# Nanobody mutations at the surface of a bacterial 8-oxo-dGTP diphosphatase

The target was a bacterial 8-oxo-dGTP diphosphatase, an enzyme that hydrolyzes an oxidized, mutagenic nucleotide.

Target sequence: MAVKKRIEVAAAIIRHNGKILITERPDGTHLEGLWEFPGGKKEKGESLDECIKREIREELGVQVNPLKLLVNVTHEYETKIVELYAFLCALAHGIPVPLEGQRMQWVDPEELSLFRFPPPDQQIIEVLYNGT

Starting nanobody (VHH): QVQLVETGGGLVQPGGSLRLSCTASGFTFSSYSMTWYRQAPGKQRELVAVIYSRDGEANYTDSVRGRFTISRDNTKNMVYLQMNSLKPEDTAVYYCNVGSPDSWGQGTQVTVSS

The site comprised the target's largely acidic segment from Glu24 to Trp35, a strand containing Arg103 to Gln105, and a patch formed by Leu114, Phe115 and Arg116. Numbering is sequential along each chain and follows no antibody scheme. All structures and binding effects described here were predicted computationally, and none was measured.

Each trial mutated the current lead, initially the starting nanobody.

## Trial 1

Judged against the current lead, the Ser31→Ala, Tyr32→Lys, Ser33→Thr, Tyr52→Gln variant had a far looser predicted hold on the target. In the lead, CDR1 residues Ser31 and Tyr32 lay against target Pro26, Ser33 hydrogen-bonded to target Glu24, and Tyr52 in CDR2 covered target Phe115 and Arg116. The variant could not be placed reliably, possibly because both aromatic rings were gone.

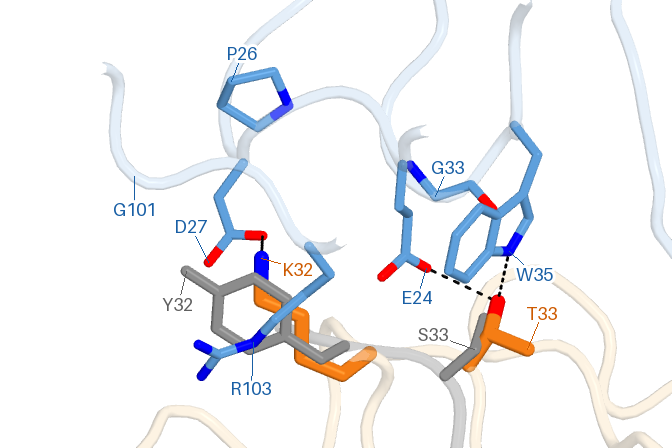
Tyr32→Lys and Ser33→Thr are shown with target Glu24, Pro26 and Arg103, with old side chains gray, new ones orange and target residues blue. These views use one predicted model apiece and draw its polar contacts as dashes; the discussion ignores those that don't recur across predictions.

## Trial 2

The Arg54→Thr, Val98→Phe variant was predicted to bind far worse. Arg54 in CDR2 had formed a salt bridge with target Glu32, while Val98 in CDR3 only grazed target Arg103. No dependable binding mode emerged. Either the lost charge or the added bulk could have been responsible.

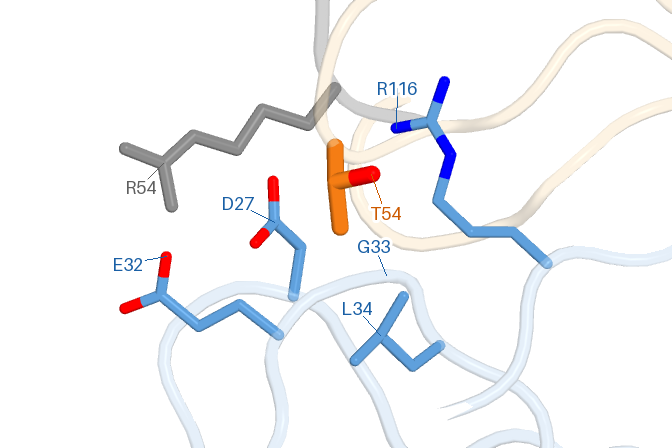
Arg54→Thr is overlaid on the earlier pose with target Asp27 and Glu32.

## Trial 3

Prediction flagged Ser31→Phe with Asp55→Glu as probably far looser than the current lead. Ser31 had shared a backbone hydrogen bond with target Asp27, and Asp55 a salt bridge with target Arg116. The variant's placement was uncertain. Glutamate preserved the charge, so its extra length or the large ring at position 31 may have fitted poorly.

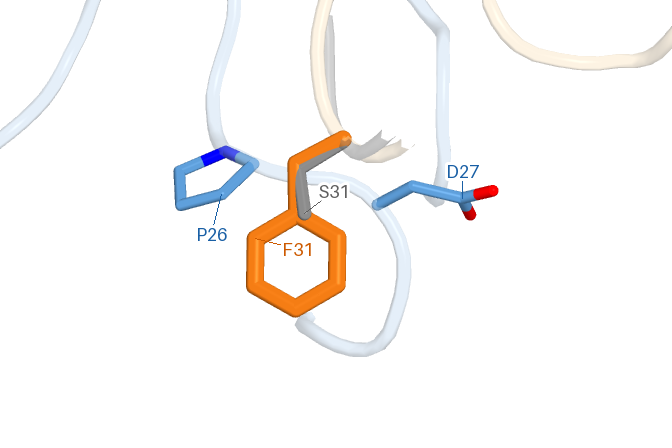
Ser31→Phe is overlaid on the earlier pose with target Pro26 and Asp27.

## Trial 4

Tyr52→Trp with Arg54→Thr was expected to strongly disfavor complex formation. The mutations replaced a ring that hydrogen-bonded to the backbone of target Leu114 and removed the charge paired with target Glu32. No reliable complex resulted. Because Thr54 also appeared in Trial 2, loss of the positive charge was a plausible common cause.

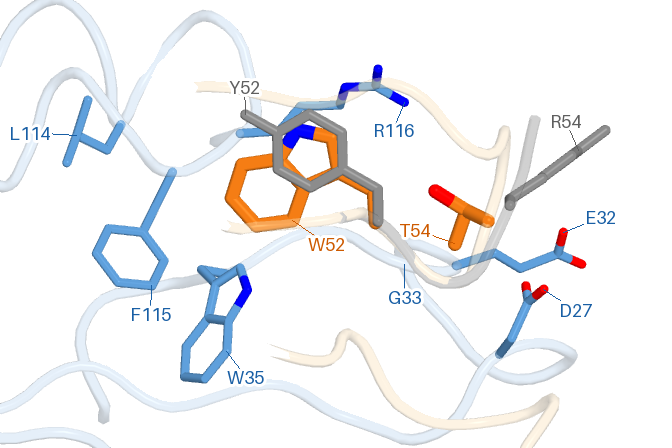
Tyr52→Trp and Arg54→Thr are overlaid on the earlier pose with target Glu32, Leu114 and Arg116.

## Trial 5

Relative to the current lead, the modelled hold of the Phe27→Leu, Val50→Pro variant was far looser. Binder Phe27 had only brushed target Arg103, whereas Val50 rested against target Leu114. The variant's position was unresolved. Proline lacks a backbone amide hydrogen and may have distorted the start of CDR2.

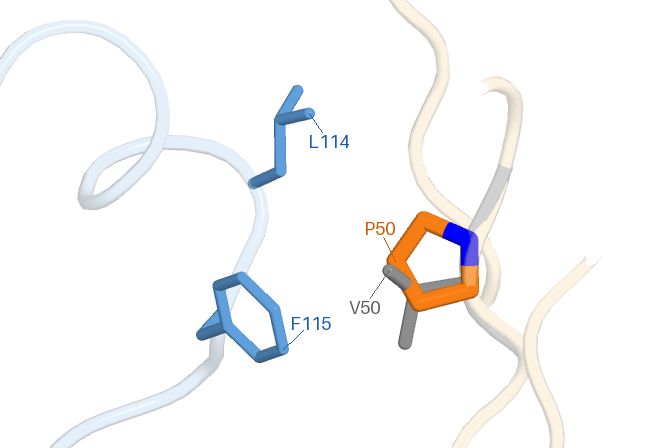
Val50→Pro is overlaid on the earlier pose with target Leu114 and Phe115.

## Trial 6

Binding was computed to be far worse with Tyr32→Glu and Val98→Asp. Tyr32 had lain against target Pro26 and Arg103 and hydrogen-bonded to the target's Gly101 backbone. Although both new acids replaced residues near Arg103, no credible pose appeared. Lost ring packing or repulsion from target Glu24 may have outweighed any attraction.

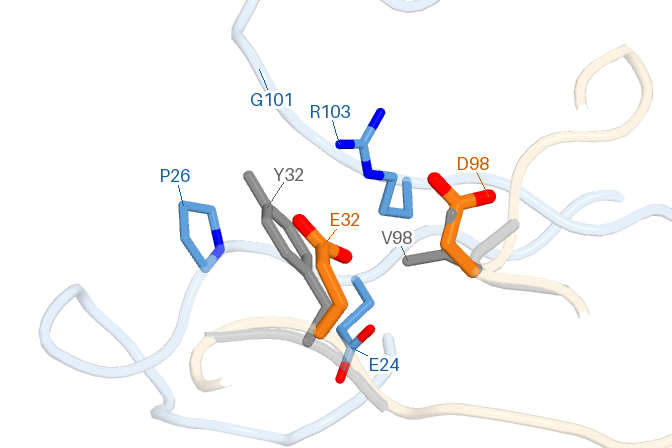
Tyr32→Glu and Val98→Asp are overlaid on the earlier pose with target Glu24, Pro26 and Arg103.

## Trial 7

The combination Ser31→Gln, Ser33→Gln, Tyr52→Leu and Glu57→Trp was flagged as probably far looser in the prediction. It lengthened the serines beside target Pro26 and Glu24, removed the ring over target Phe115, and added bulk where Glu57 had skimmed target Arg116. Without a trustworthy pose, these effects could not be separated.

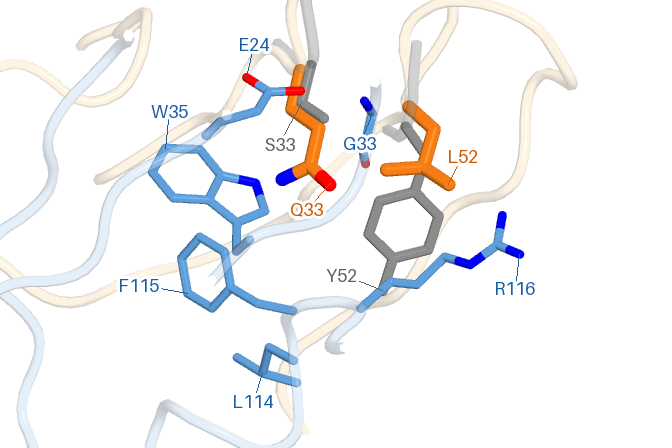
Ser33→Gln and Tyr52→Leu are shown with target Glu24, Phe115 and Arg116.

## Trial 8

Tyr32→Trp with Arg54→Lys was predicted to strongly favor complex formation. Trp32 gave up the tyrosine's hydrogen bond to target Gly101 but extended its packing beyond target Pro26 and Arg103 to Glu24, Arg25 and Gln102. Lys54 formed a salt bridge with target Asp27, whereas the arginine had paired with Glu32.

The broader ring plausibly filled the surface better while lysine kept a positive charge beside the acidic loop, although neither mutation was tested alone. This variant became the current lead.

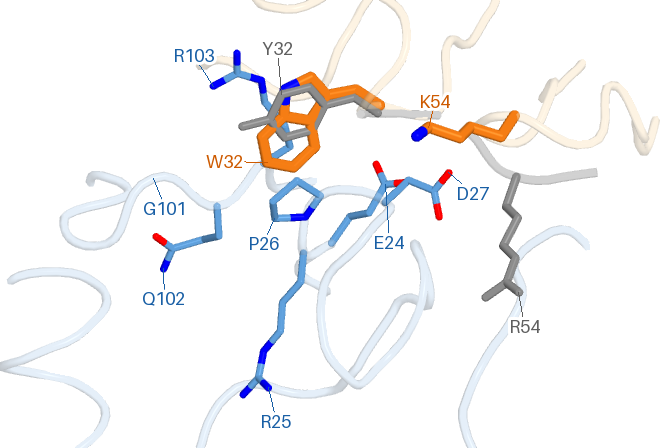
Tyr32→Trp and Arg54→Lys are shown with target Glu24, Pro26, Asp27 and Arg103.

## Trial 9

Compared with the new lead, the Tyr52→Phe, Ser53→Arg variant had a looser predicted hold. Phe52 lay against target Phe115 and Arg116 but lacked the hydroxyl that had bonded to the target's Leu114 backbone. Ser53 had touched target Asp27, while Arg53 formed a salt bridge with target Glu24 and a hydrogen bond to the Arg25 backbone.

Elsewhere, binder Ser31 lost its backbone bond to target Asp27, Lys54 its packing against that residue, and Val50 its contact with target Leu114. The losses may have exceeded the gains.

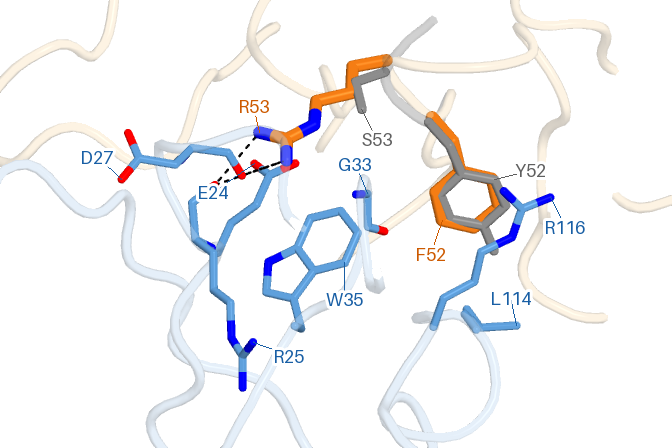
Ser53→Arg and Tyr52→Phe are shown with target Glu24, Arg25, Leu114 and Arg116.

## Trial 10

The Tyr52→His, Ser53→Asp variant was modelled as binding far worse. It shrank the ring beside target Arg116 and put a carboxylate where serine had touched target Asp27. Repulsion between the acids was a reasonable explanation, but no well-defined complex was available to support it.

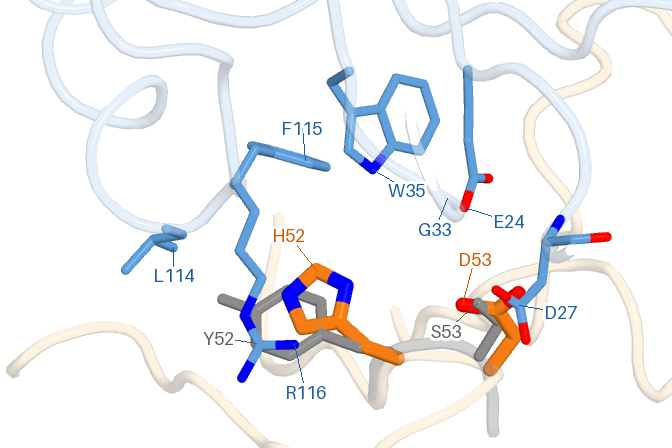
Tyr52→His and Ser53→Asp are overlaid on the earlier pose with target Glu24, Asp27 and Arg116.

## Trial 11

Prediction marked Ser30→Pro, Ser31→Arg, Ser33→Ala and Pro101→Asn together as probably far looser than the current lead. The serines had faced target Glu24, Pro26 and Asp27, and binder Pro101 had met target Pro98.

The nanobody adopted a different pose. Ala33 formed a backbone hydrogen bond with target Glu126, Arg31 and Asn101 merely grazed target Glu126 and Tyr129, respectively, and Pro30 made no lasting contact. Removing the Ser33 hydroxyl may have helped release CDR1 from Glu24.

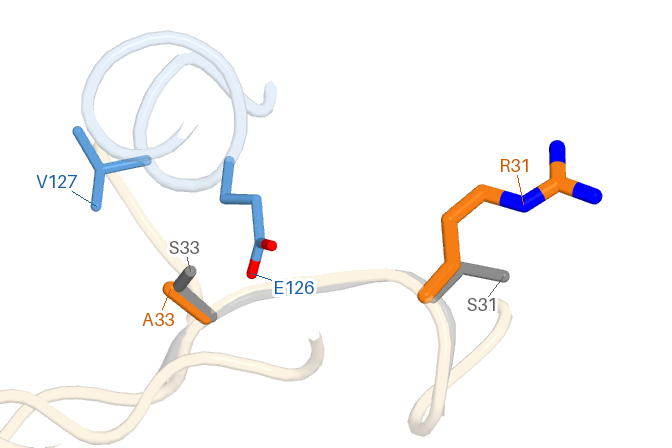
Ser33→Ala and Ser31→Arg are shown with target Glu126 and Val127, with the old binder overlaid on the new pose.

## Trial 12

Thr35→Val with Ser53→Arg was expected to leave complex formation essentially unaffected. Binder position 35 remained in marginal contact with target Gln105. Arg53 formed salt bridges with target Glu24 and Asp27, bonded to the Arg25 backbone, and lay against Glu32 and Gly33.

Framework Leu47 gained a backbone hydrogen bond to target Glu111, but Ser31 lost its bond to target Asp27 and Lys54 its packing there. These changes apparently balanced, and the lead was retained.

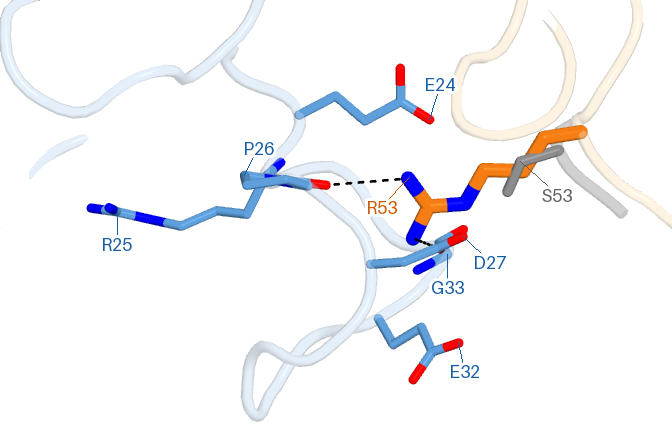
Ser53→Arg is shown with target Glu24, Arg25, Asp27 and Glu32.

## Trial 13

Against the current lead, the computed hold of the Trp32→Tyr, Tyr52→Phe, Lys54→Gly, Gly56→Asp variant was far looser. It reduced the ring over target Pro26, removed the groups bonded to target Leu114 and Asp27, and added an acid where Gly56 had made no stable contact. Its placement was unreliable. Tyr32 and Phe52 had each occurred in well-placed designs, which cast suspicion on positions 54 and 56.

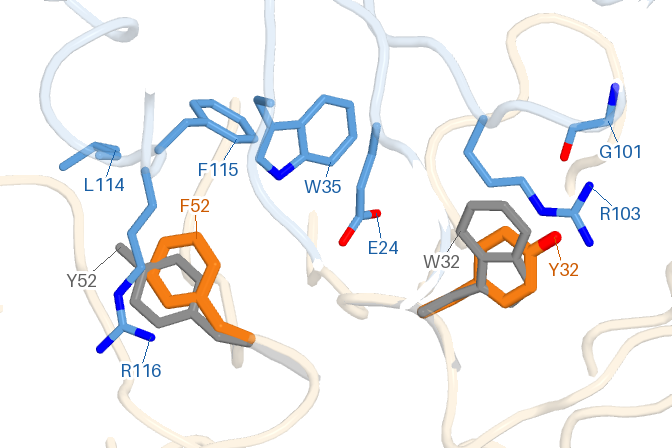
Trp32→Tyr and Tyr52→Phe are overlaid on the earlier pose with target Glu24, Arg103 and Leu114.

## Trial 14

The Trp32→Tyr, Tyr52→Phe, Lys54→Gly, Ser100→Asn variant was predicted to bind far worse. Ser100 in CDR3 had only skimmed target Arg103, and again no convincing pose emerged. Asp56 was therefore unnecessary for such a result. The shared loss of the Lys54 salt bridge, perhaps compounded by both ring changes, was a likelier explanation.

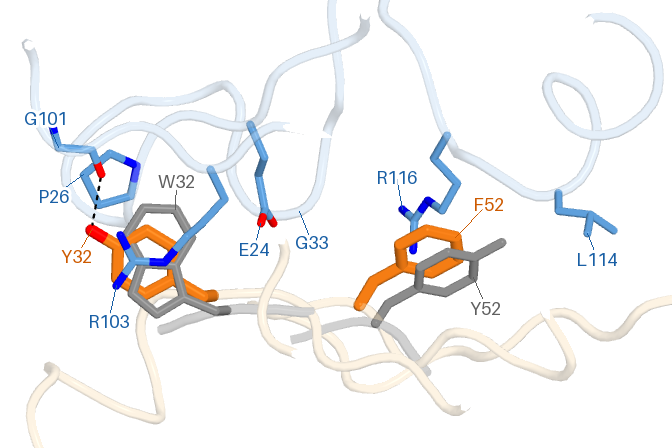
Trp32→Tyr and Tyr52→Phe are shown with target Pro26, Arg103, Leu114 and Arg116.

## Trial 15

Ser31→Pro with Gly99→Ser was flagged as probably looser in the model. Ser99 kept the glycine's backbone hydrogen bond with target Met104 and added contact with target Trp35, while Lys54 gained packing against target Glu32. Pro31, however, scarcely reached target Pro26 and Asp27. Loss of the serine's packing and backbone bond there may have outweighed the additions.

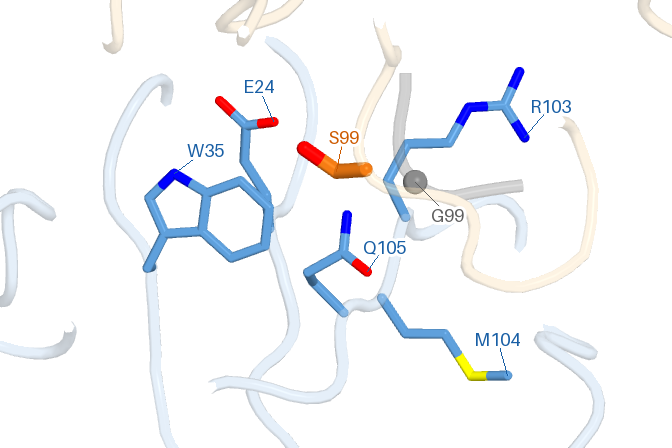
Gly99→Ser is shown with target Trp35 and Met104.

## Trial 16

Together, Thr35→Val, Tyr52→Phe, Ser53→Arg and Ser100→Thr were predicted to favor complex formation. Val35 remained peripheral to target Gln105, Phe52 covered target Phe115 and Arg116, and Arg53 engaged target Glu24, Asp27 and the Arg25 backbone. Thr100 packed against target Arg103, which serine had only grazed.

Although the Tyr52 hydroxyl was gone, binder Asn59 now bonded to the target's Leu114 backbone. Framework Arg45 and Leu47 gained backbone hydrogen bonds to target Lys19 and Glu111, respectively. Ser31 again lost its bond to target Asp27, and Lys54 its packing there.

Only Thr100 was absent from both Trials 9 and 12, but it was never tested alone, so the gain could be assigned only to the combination. This variant became the current lead.

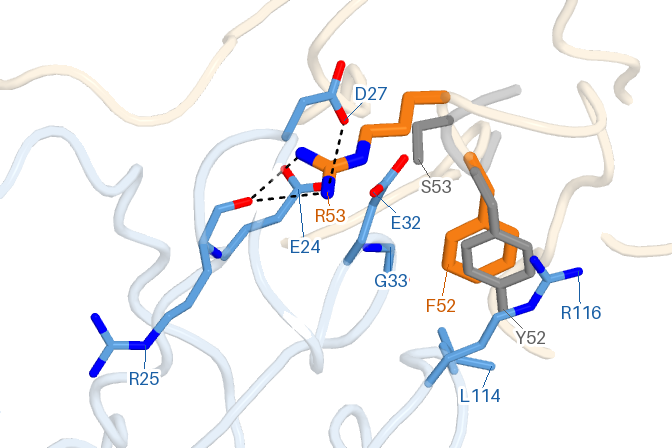
Ser53→Arg and Tyr52→Phe are shown with target Glu24, Asp27, Leu114 and Arg116.

## Trial 17

Judged against that lead, the Trp32→Arg, Phe52→Gln, Arg53→Ser, Lys54→Gly variant had a far looser expected hold. It removed the rings covering target Pro26 and Phe115 along with the CDR2 charges paired with target Glu24 and Asp27. The variant could not be docked with confidence, consistent with losing packing and charge complementarity together.

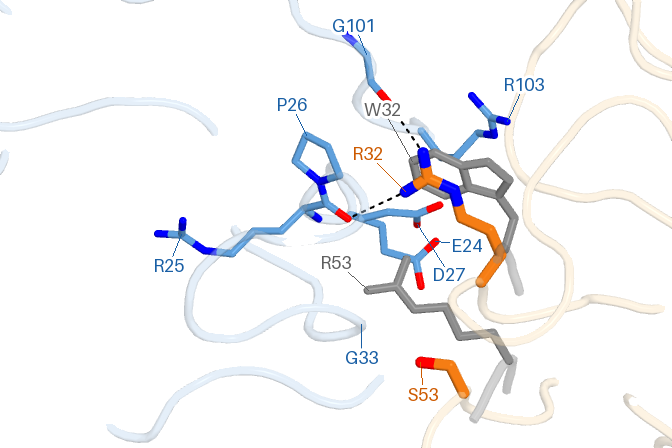
Trp32→Arg and Arg53→Ser are shown with target Glu24, Pro26, Asp27 and Arg103.

## Final design and interface preferences

The best design came from Trial 16 and carried Tyr32→Trp, Thr35→Val, Tyr52→Phe, Ser53→Arg, Arg54→Lys and Ser100→Thr. It was predicted to bind far better than the starting nanobody, with moderate confidence in the modelled interface.

Final sequence: QVQLVETGGGLVQPGGSLRLSCTASGFTFSSWSMVWYRQAPGKQRELVAVIFRKDGEANYTDSVRGRFTISRDNTKNMVYLQMNSLKPEDTAVYYCNVGTPDSWGQGTQVTVSS

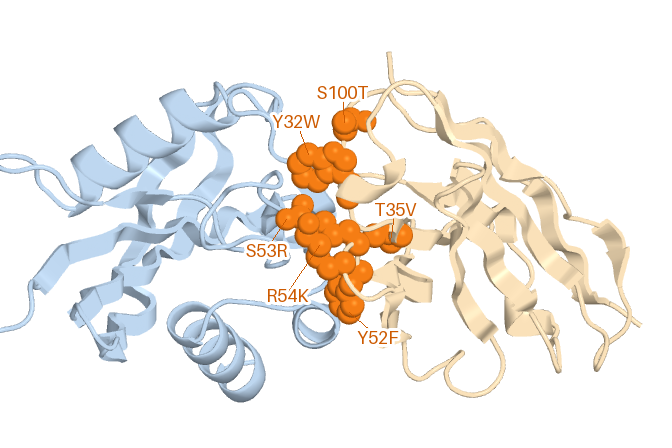
The final complex is shown with the target pale blue, the binder pale orange and side chains differing from the start as orange spheres.

The predictions favored a broad aromatic ring at binder position 32, spanning target Pro26 and Arg103, and tyrosine or phenylalanine at position 52 beside target Arg116. The target's acidic segment was best matched by a positive charge at position 54 and a small hydrogen-bonding serine at 33. Arg53 helped only as part of the set that included Val35, Phe52 and Thr100.

The favored interface also retained binder Asp55 against target Arg116, Leu47 and Val50 against the hydrophobic patch around target Phe115, Tyr37 bonded to target Gln105, and the Gly99 backbone paired with target Met104.

The predictions disfavored variants with a charged residue at 32, an acid at 53, an uncharged residue at 54, proline at 50, or a replacement for Ser31 or Ser33. Because every trial combined mutations, these preferences remained inferences about the individual positions.